# A minibinder for an Acidobacteriota carrier domain-containing protein

The target is a carrier domain-containing protein from Acidobacteriota.

Target sequence: MLDWTMGLDLVEIVMRTEEEFDIEISDPEAEAIKTPGELINFVKTRPEVVRQELKEEEIRNRIWSILEDELGIKREEWTDNSRFIEDMNAG

Starting binder sequence: MKVKVMIIIGEKGRIRIFVERNGVPLPSIRLKSEKRFDLKDFRRVLEEVADIVFEELKKKLGFSKKEVEKLRKYALTEFMFSKHSLIIILTYIN

This is the structural model for those sequences.
Amino acid sequence: MLDWTMGLDLVEIVMRTEEEFDIEISDPEAEAIKTPGELINFVKTRPEVVRQELKEEEIRNRIWSILEDELGIKREEWTDNSRFIEDMNAG
Amino acid sequence: MKVKVMIIIGEKGRIRIFVERNGVPLPSIRLKSEKRFDLKDFRRVLEEVADIVFEELKKKLGFSKKEVEKLRKYALTEFMFSKHSLIIILTYIN
């Protein structure tokens, strides 16, 4: 019904990330992002984000906050290499 | 025709539109509105975004004016909330 390649949780994570950093994440880019580490690396390399001169730790913390909020799980329950769908119950 | 349209509206005006037509998912549509939405006033939000959504269906996904008029007039409309988004689902079968 909703997403033939991506669940509602992932769509909302992507949208919140775009809003948080004022960036755009295309559908092919979003589909390629499977883990928190990949999302962090994508965001930190965006020209829009680089120009803000945010420290990587701040970028990471904001993304982790989005993930905890959207997925309803605690930070200690996953790592940057955990897969959203398989390991973090994103659906 | 069987059409499902899911519209996801963020608090800061980002909009995503996902469409299935006759069981086939179509490319999604991204929009950014300059308007700020009170997502709890969900019927008003639909009124404010409907023209934009239906115009994008015509421009990007090839819907005819007649098909859009059928969706506007006859689609079953459902509203759902997530933590930070309003989700509007339009379902038309005929």

All structures and binding changes here are computed predictions, not measurements.

## The binder's second strand and the loop after it

With L26S, the binder likely ranks alongside its parent, the starting design. Neither leucine nor serine at this loop position touches the target steadily. Nearby, binder S28 gains a backbone hydrogen bond to target D27, without evident benefit. The parent stays.

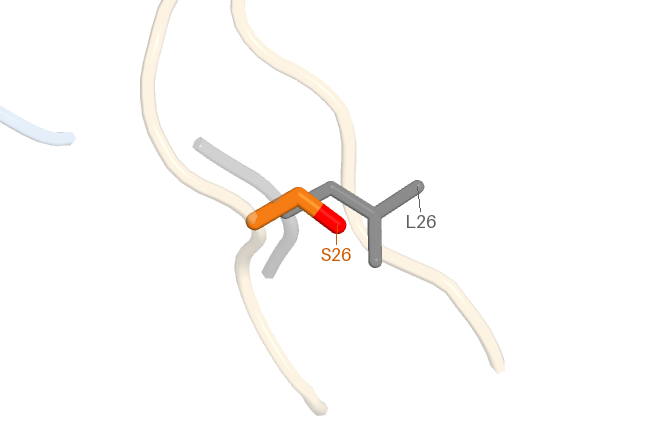
L26S, with no target residue near enough to draw; close-ups show old side chains in gray, new ones in orange and target residues in blue. These views use one predicted model apiece and draw its polar contacts as dashes; the text counts only contacts that most of the models share.

The R16N mutant is predicted to engage the target less strongly than the parent. Binder R16, on strand 2, lies against target M15 and forms a salt bridge with E18. Asparagine is short and uncharged, so it probably cannot do both jobs, and the mutant has no reliably modelled binding pose. Arginine stays.

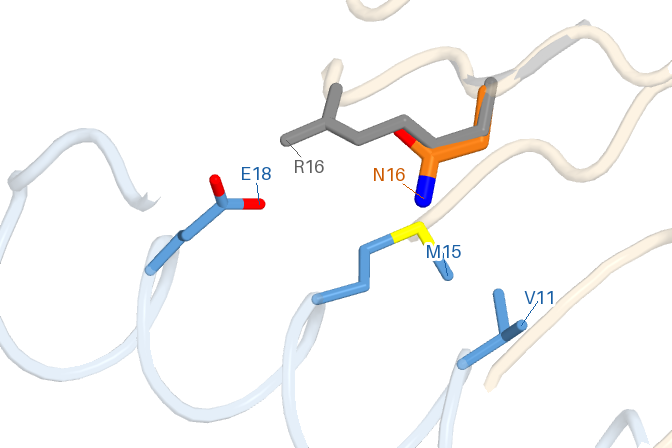
R16N with target V11, M15 and E18.

In a word, the prediction for E20S is neutral. Binder E20, on the same strand, only grazes target W4, and serine makes no lasting contact. Binder P25 settles against target D3, but this small exchange leaves the parent in place.

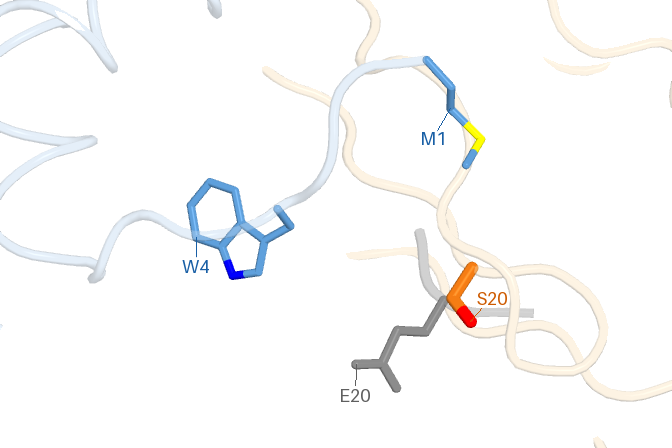
E20S with target M1 and W4.

## The first strand and the loop around position 84

With I8N and H84N together, the predicted grip loosens sharply. Binder I8, on strand 1, rests on the hydrophobic target residues L8, V11 and M15, a surface poorly suited to polar asparagine. In its loop, binder H84 hydrogen-bonds to target R16 and D69 and leans on that arginine. The mutant yields no dependable pose, so this pair alone cannot tell us which change matters more. Both are dropped.

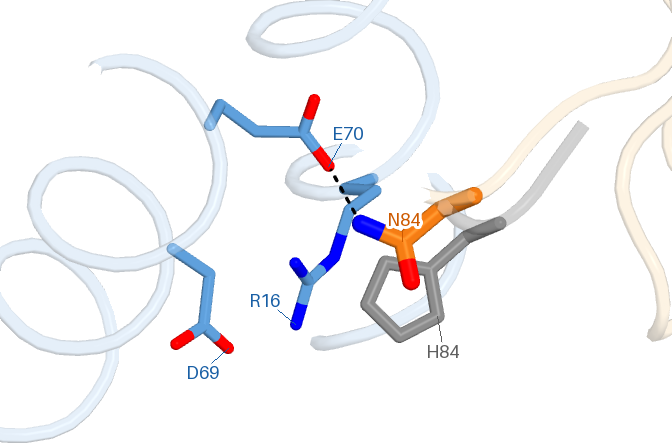
H84N with target R16, D69 and E70.

H84V alone appears to compromise predicted binding. Valine's side chain cannot form histidine's hydrogen bonds to target R16 and D69, and again the pose is uncertain. This suggests that the site needs a polar group, and histidine is retained.

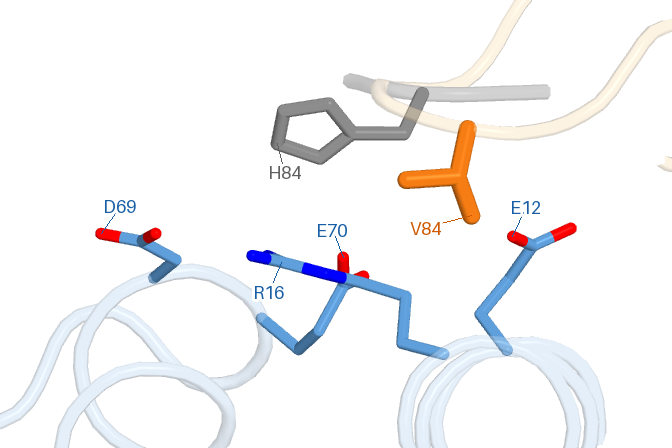
H84V with target E12, R16, D69 and E70.

## Strands 1 to 3 and their connecting loops

For R14Q, the predicted binding call is unchanged. Binder R14, on strand 2, lies along target E18 and E19, hydrogen-bonds to the E18 backbone and pairs with D22. Glutamine merely brushes target M15 and E19. Meanwhile, binder K32 switches its salt bridge from target D22 to E19, and binder S28 gains the backbone bond to D27. These adjustments may offset the loss. The parent stays.

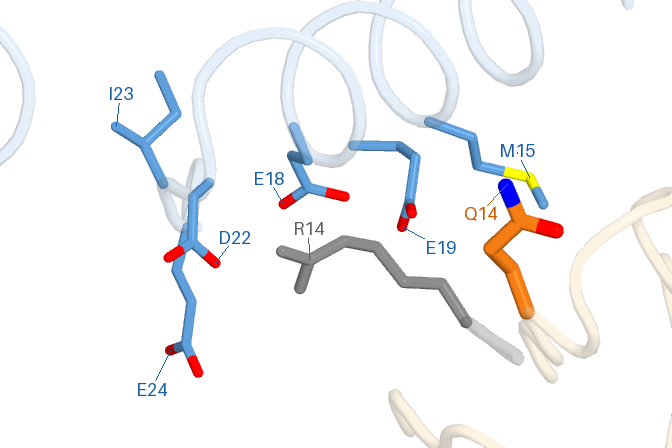
R14Q with target M15, E18, E19 and D22.

With L26Y, the binder likely ranks level with the parent. Tyrosine finds no steady partner, although the bond from binder S28's backbone to target D27 reappears. With both small and large replacements tolerated, position 26 seems to lie outside the interface. Leucine stays.

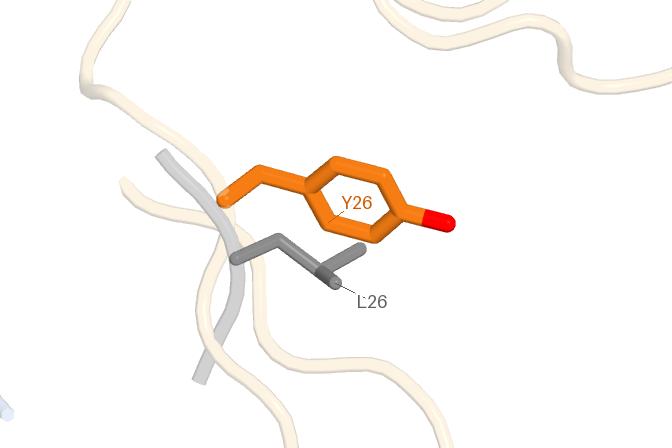
L26Y, with no target residue close enough to draw.

The R30P mutant is predicted to engage the target more strongly than the parent. On strand 3, arginine's salt bridge with target E24 gives way to proline resting against the same residue. The S28 backbone bond to target D27 also forms, but it accompanied neutral mutants too, so it is an unlikely explanation. Proline may stiffen the local backbone in a useful shape, though the contacts do not establish this. R30P becomes the parent.

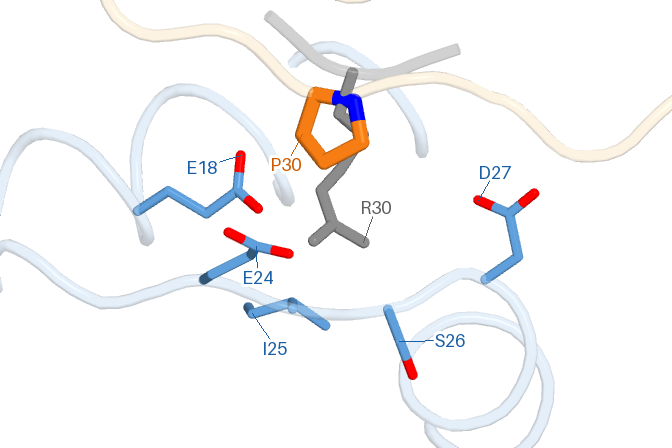
R30P with target E18, E24, I25, S26 and D27.

Taken together, G10L and R14K come out in one word as better, by prediction. On strand 1, binder G10 hardly reaches target M15 and E19, whereas leucine fits against both and against target R16, plausibly filling empty space. Lysine at 14 lies along target M15, E18 and E19 and forms a salt bridge with E18, giving up arginine's backbone bond and D22 pairing. Binder I8 loses touch with target V11. Credit cannot be divided from this mutant alone, and both changes enter the parent.

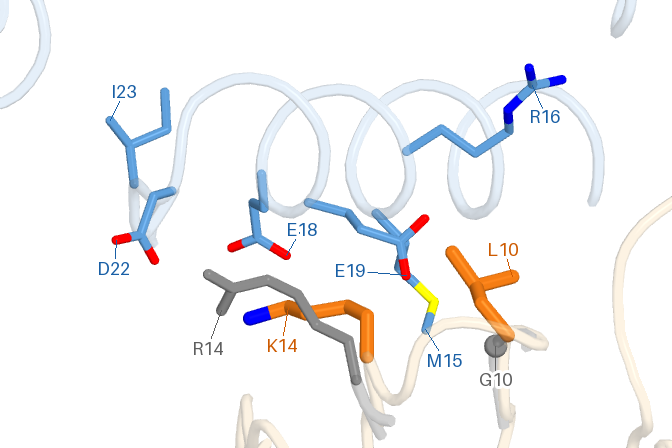
R14K and G10L with target M15, R16, E18, E19 and D22.

## Contacts along the target helix from L8 to E19

With S82E, the predicted grip neither tightens nor loosens. Binder S82, in a loop, hydrogen-bonds to target E12. Glutamate instead lies against target L8 and E12, bringing two negative charges close together. Added packing may balance the repulsion and the lost bond. Serine stays.

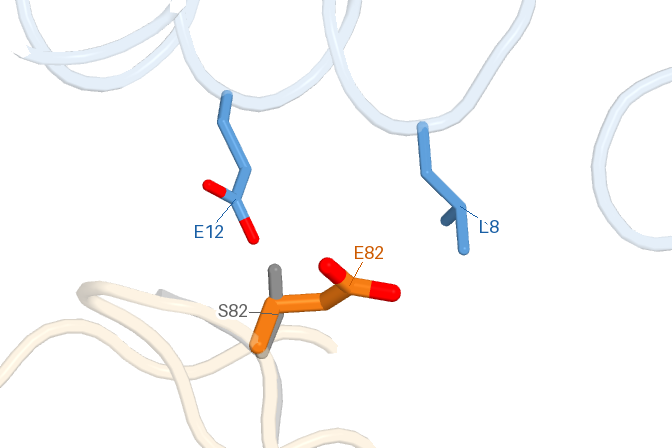
S82E with target L8 and E12.

The pair R16A and P25A appears to weaken predicted binding. In this parent, binder R16 touches target M15, forms salt bridges with E18 and D27, and hydrogen-bonds to the I25 backbone. Alanine keeps only the M15 contact. Neither residue at loop position 25 has a steady partner, so losing arginine is the likelier cause, consistent with R16N. Neither change is kept.

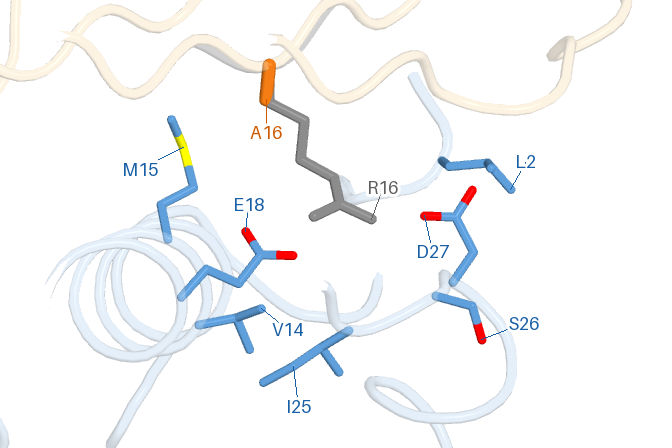
R16A with target M15, E18, I25 and D27.

For K14R, the predicted binding call is improved. Lysine's salt bridge to target E18 is replaced by one to D22, and arginine adds hydrogen bonds to the E18 and I23 backbones while still lying along E18 and E19. Its broad, branched tip probably serves several acceptors better than lysine's single amine. Binder I8 also regains target V11.

This mutant becomes the parent. It differs from the earlier R30P parent only by G10L, so leucine can now be credited with a predicted gain of its own.

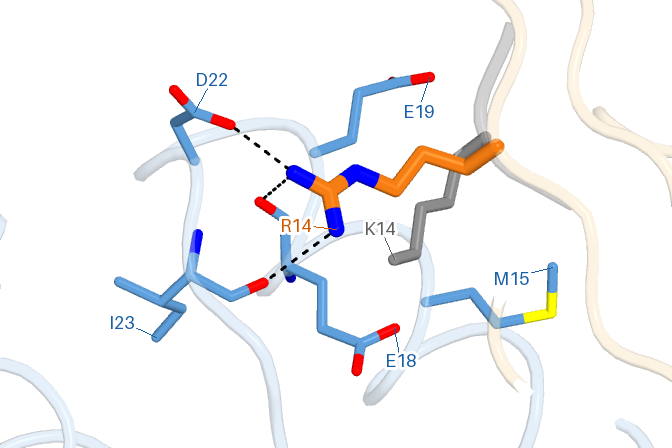
K14R with target E18, E19, D22 and I23.

With S82N and S85T, the binder likely ranks below the parent. Both loop serines hydrogen-bond to target E12; asparagine scarcely reaches it, and threonine only rests against it. Binder K83 loses its salt bridge to target D69, H84 its hydrogen bond to D69, and P30 its contact with target E24. Binder K12 gains a backbone bond to target E19. The larger side chains may displace the loop, but neither can be blamed individually. Both serines stay.

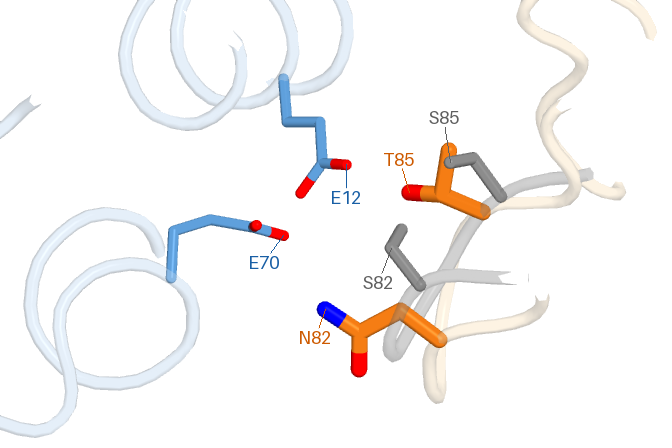
S82N and S85T with target E12 and E70.

The R14G mutant is predicted to engage the target far less strongly than the parent. Arginine's backbone bonds and D22 salt bridge vanish, leaving glycine faintly touching target M15 and E19. Binder L10 and K12 also lose target E19, and binder H84 stops leaning on target R16, although K83 gains a bond to the target D69 backbone.

Glutamine was tolerated in an earlier parent, so lost charge may not be the whole story. Glycine also removes bulk and may loosen the strand. Arginine stays.

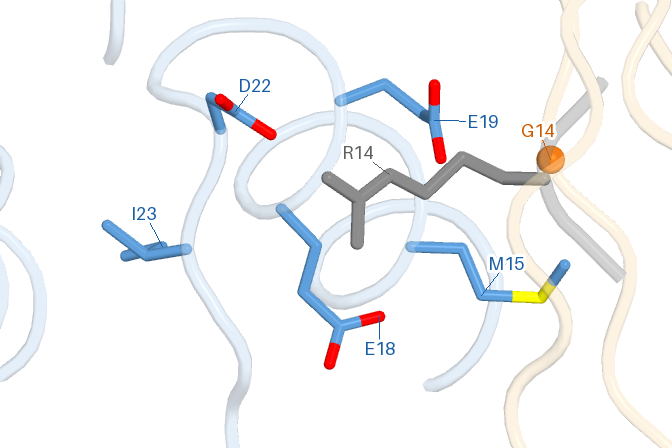
R14G with target M15, E18, E19, D22 and I23.

## Strand 3 and the loops at 84 and 25

The one-word prediction for L31I with H84N is neutral. Position 31, on strand 3, has no steady target contact with either side chain. Asparagine at 84 loses histidine's hydrogen bond to target R16 but still rests against it, and bonds to D69 and E70. This fits the polar requirement suggested by H84V. It also points to I8N as the main problem in the earlier pair, although the backgrounds differ. The parent stays.

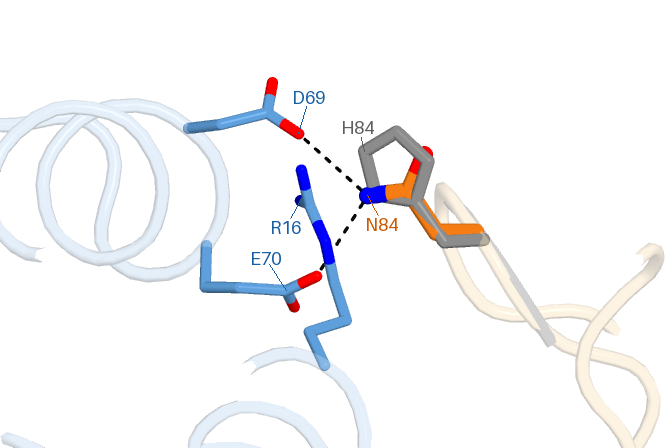
H84N with target R16, D69 and E70.

With P25K, the predicted grip holds about steady. Binder P25 only skims target D3, while lysine forms a salt bridge with it. Binder E20, however, loses contact with target W4. A salt bridge at the edge, probably exposed to water, may be worth little. The change is not kept.

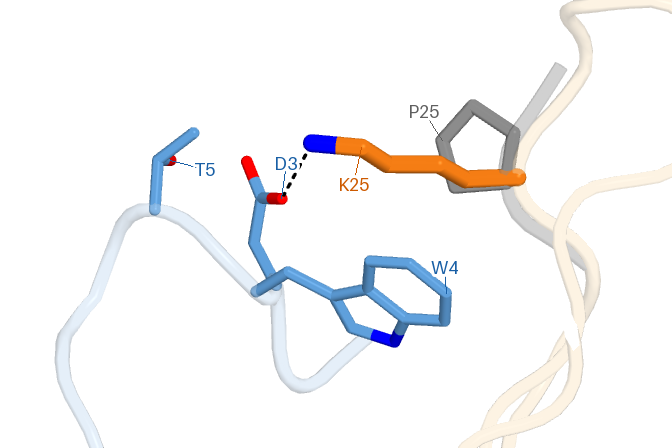
P25K with target D3, W4 and T5.

## What this target wants from a binder

The best design carries G10L and R30P. It is predicted to bind far better than the start, with a confidently modelled interface.

Final binder sequence: MKVKVMIIILEKGRIRIFVERNGVPLPSIPLKSEKRFDLKDFRRVLEEVADIVFEELKKKLGFSKKEVEKLRKYALTEFMFSKHSLIIILTYIN

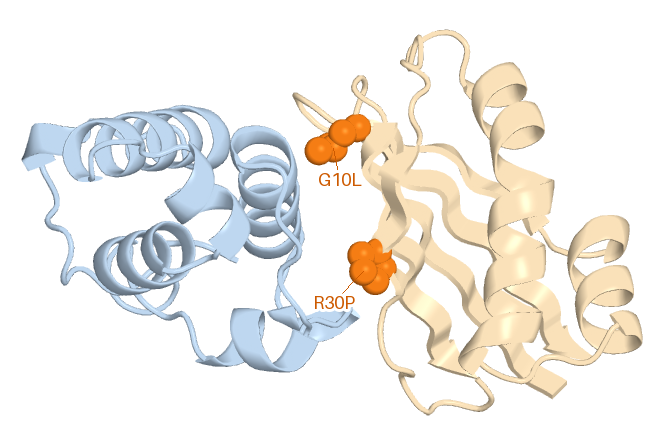
The final complex, with the target pale blue, the binder pale orange and side chains that differ from the start as orange spheres.

The predictions favor hydrophobic side chains over the target's helical patch at L8, V11 and M15. Binder I8 and L10 cover V11 and M15, supported by M6, F18 and I87, whose contributions were not tested.

Beside that patch, they favor arginines at binder positions 14 and 16, reaching target E18, D22, D27 and nearby backbone atoms. Proline is preferred to arginine at 30, against target E24. Position 84 appears to need a hydrogen-bonding side chain, such as histidine or asparagine, facing target R16 and D69, with serines at 82 and 85 serving target E12.

The predictions argue against shortening binder R16, placing glycine at 14 or valine at 84, combining S82N with S85T, and probably making position 8 polar. The changes tried at 20, 25, 26 and 31 offer no predicted gain.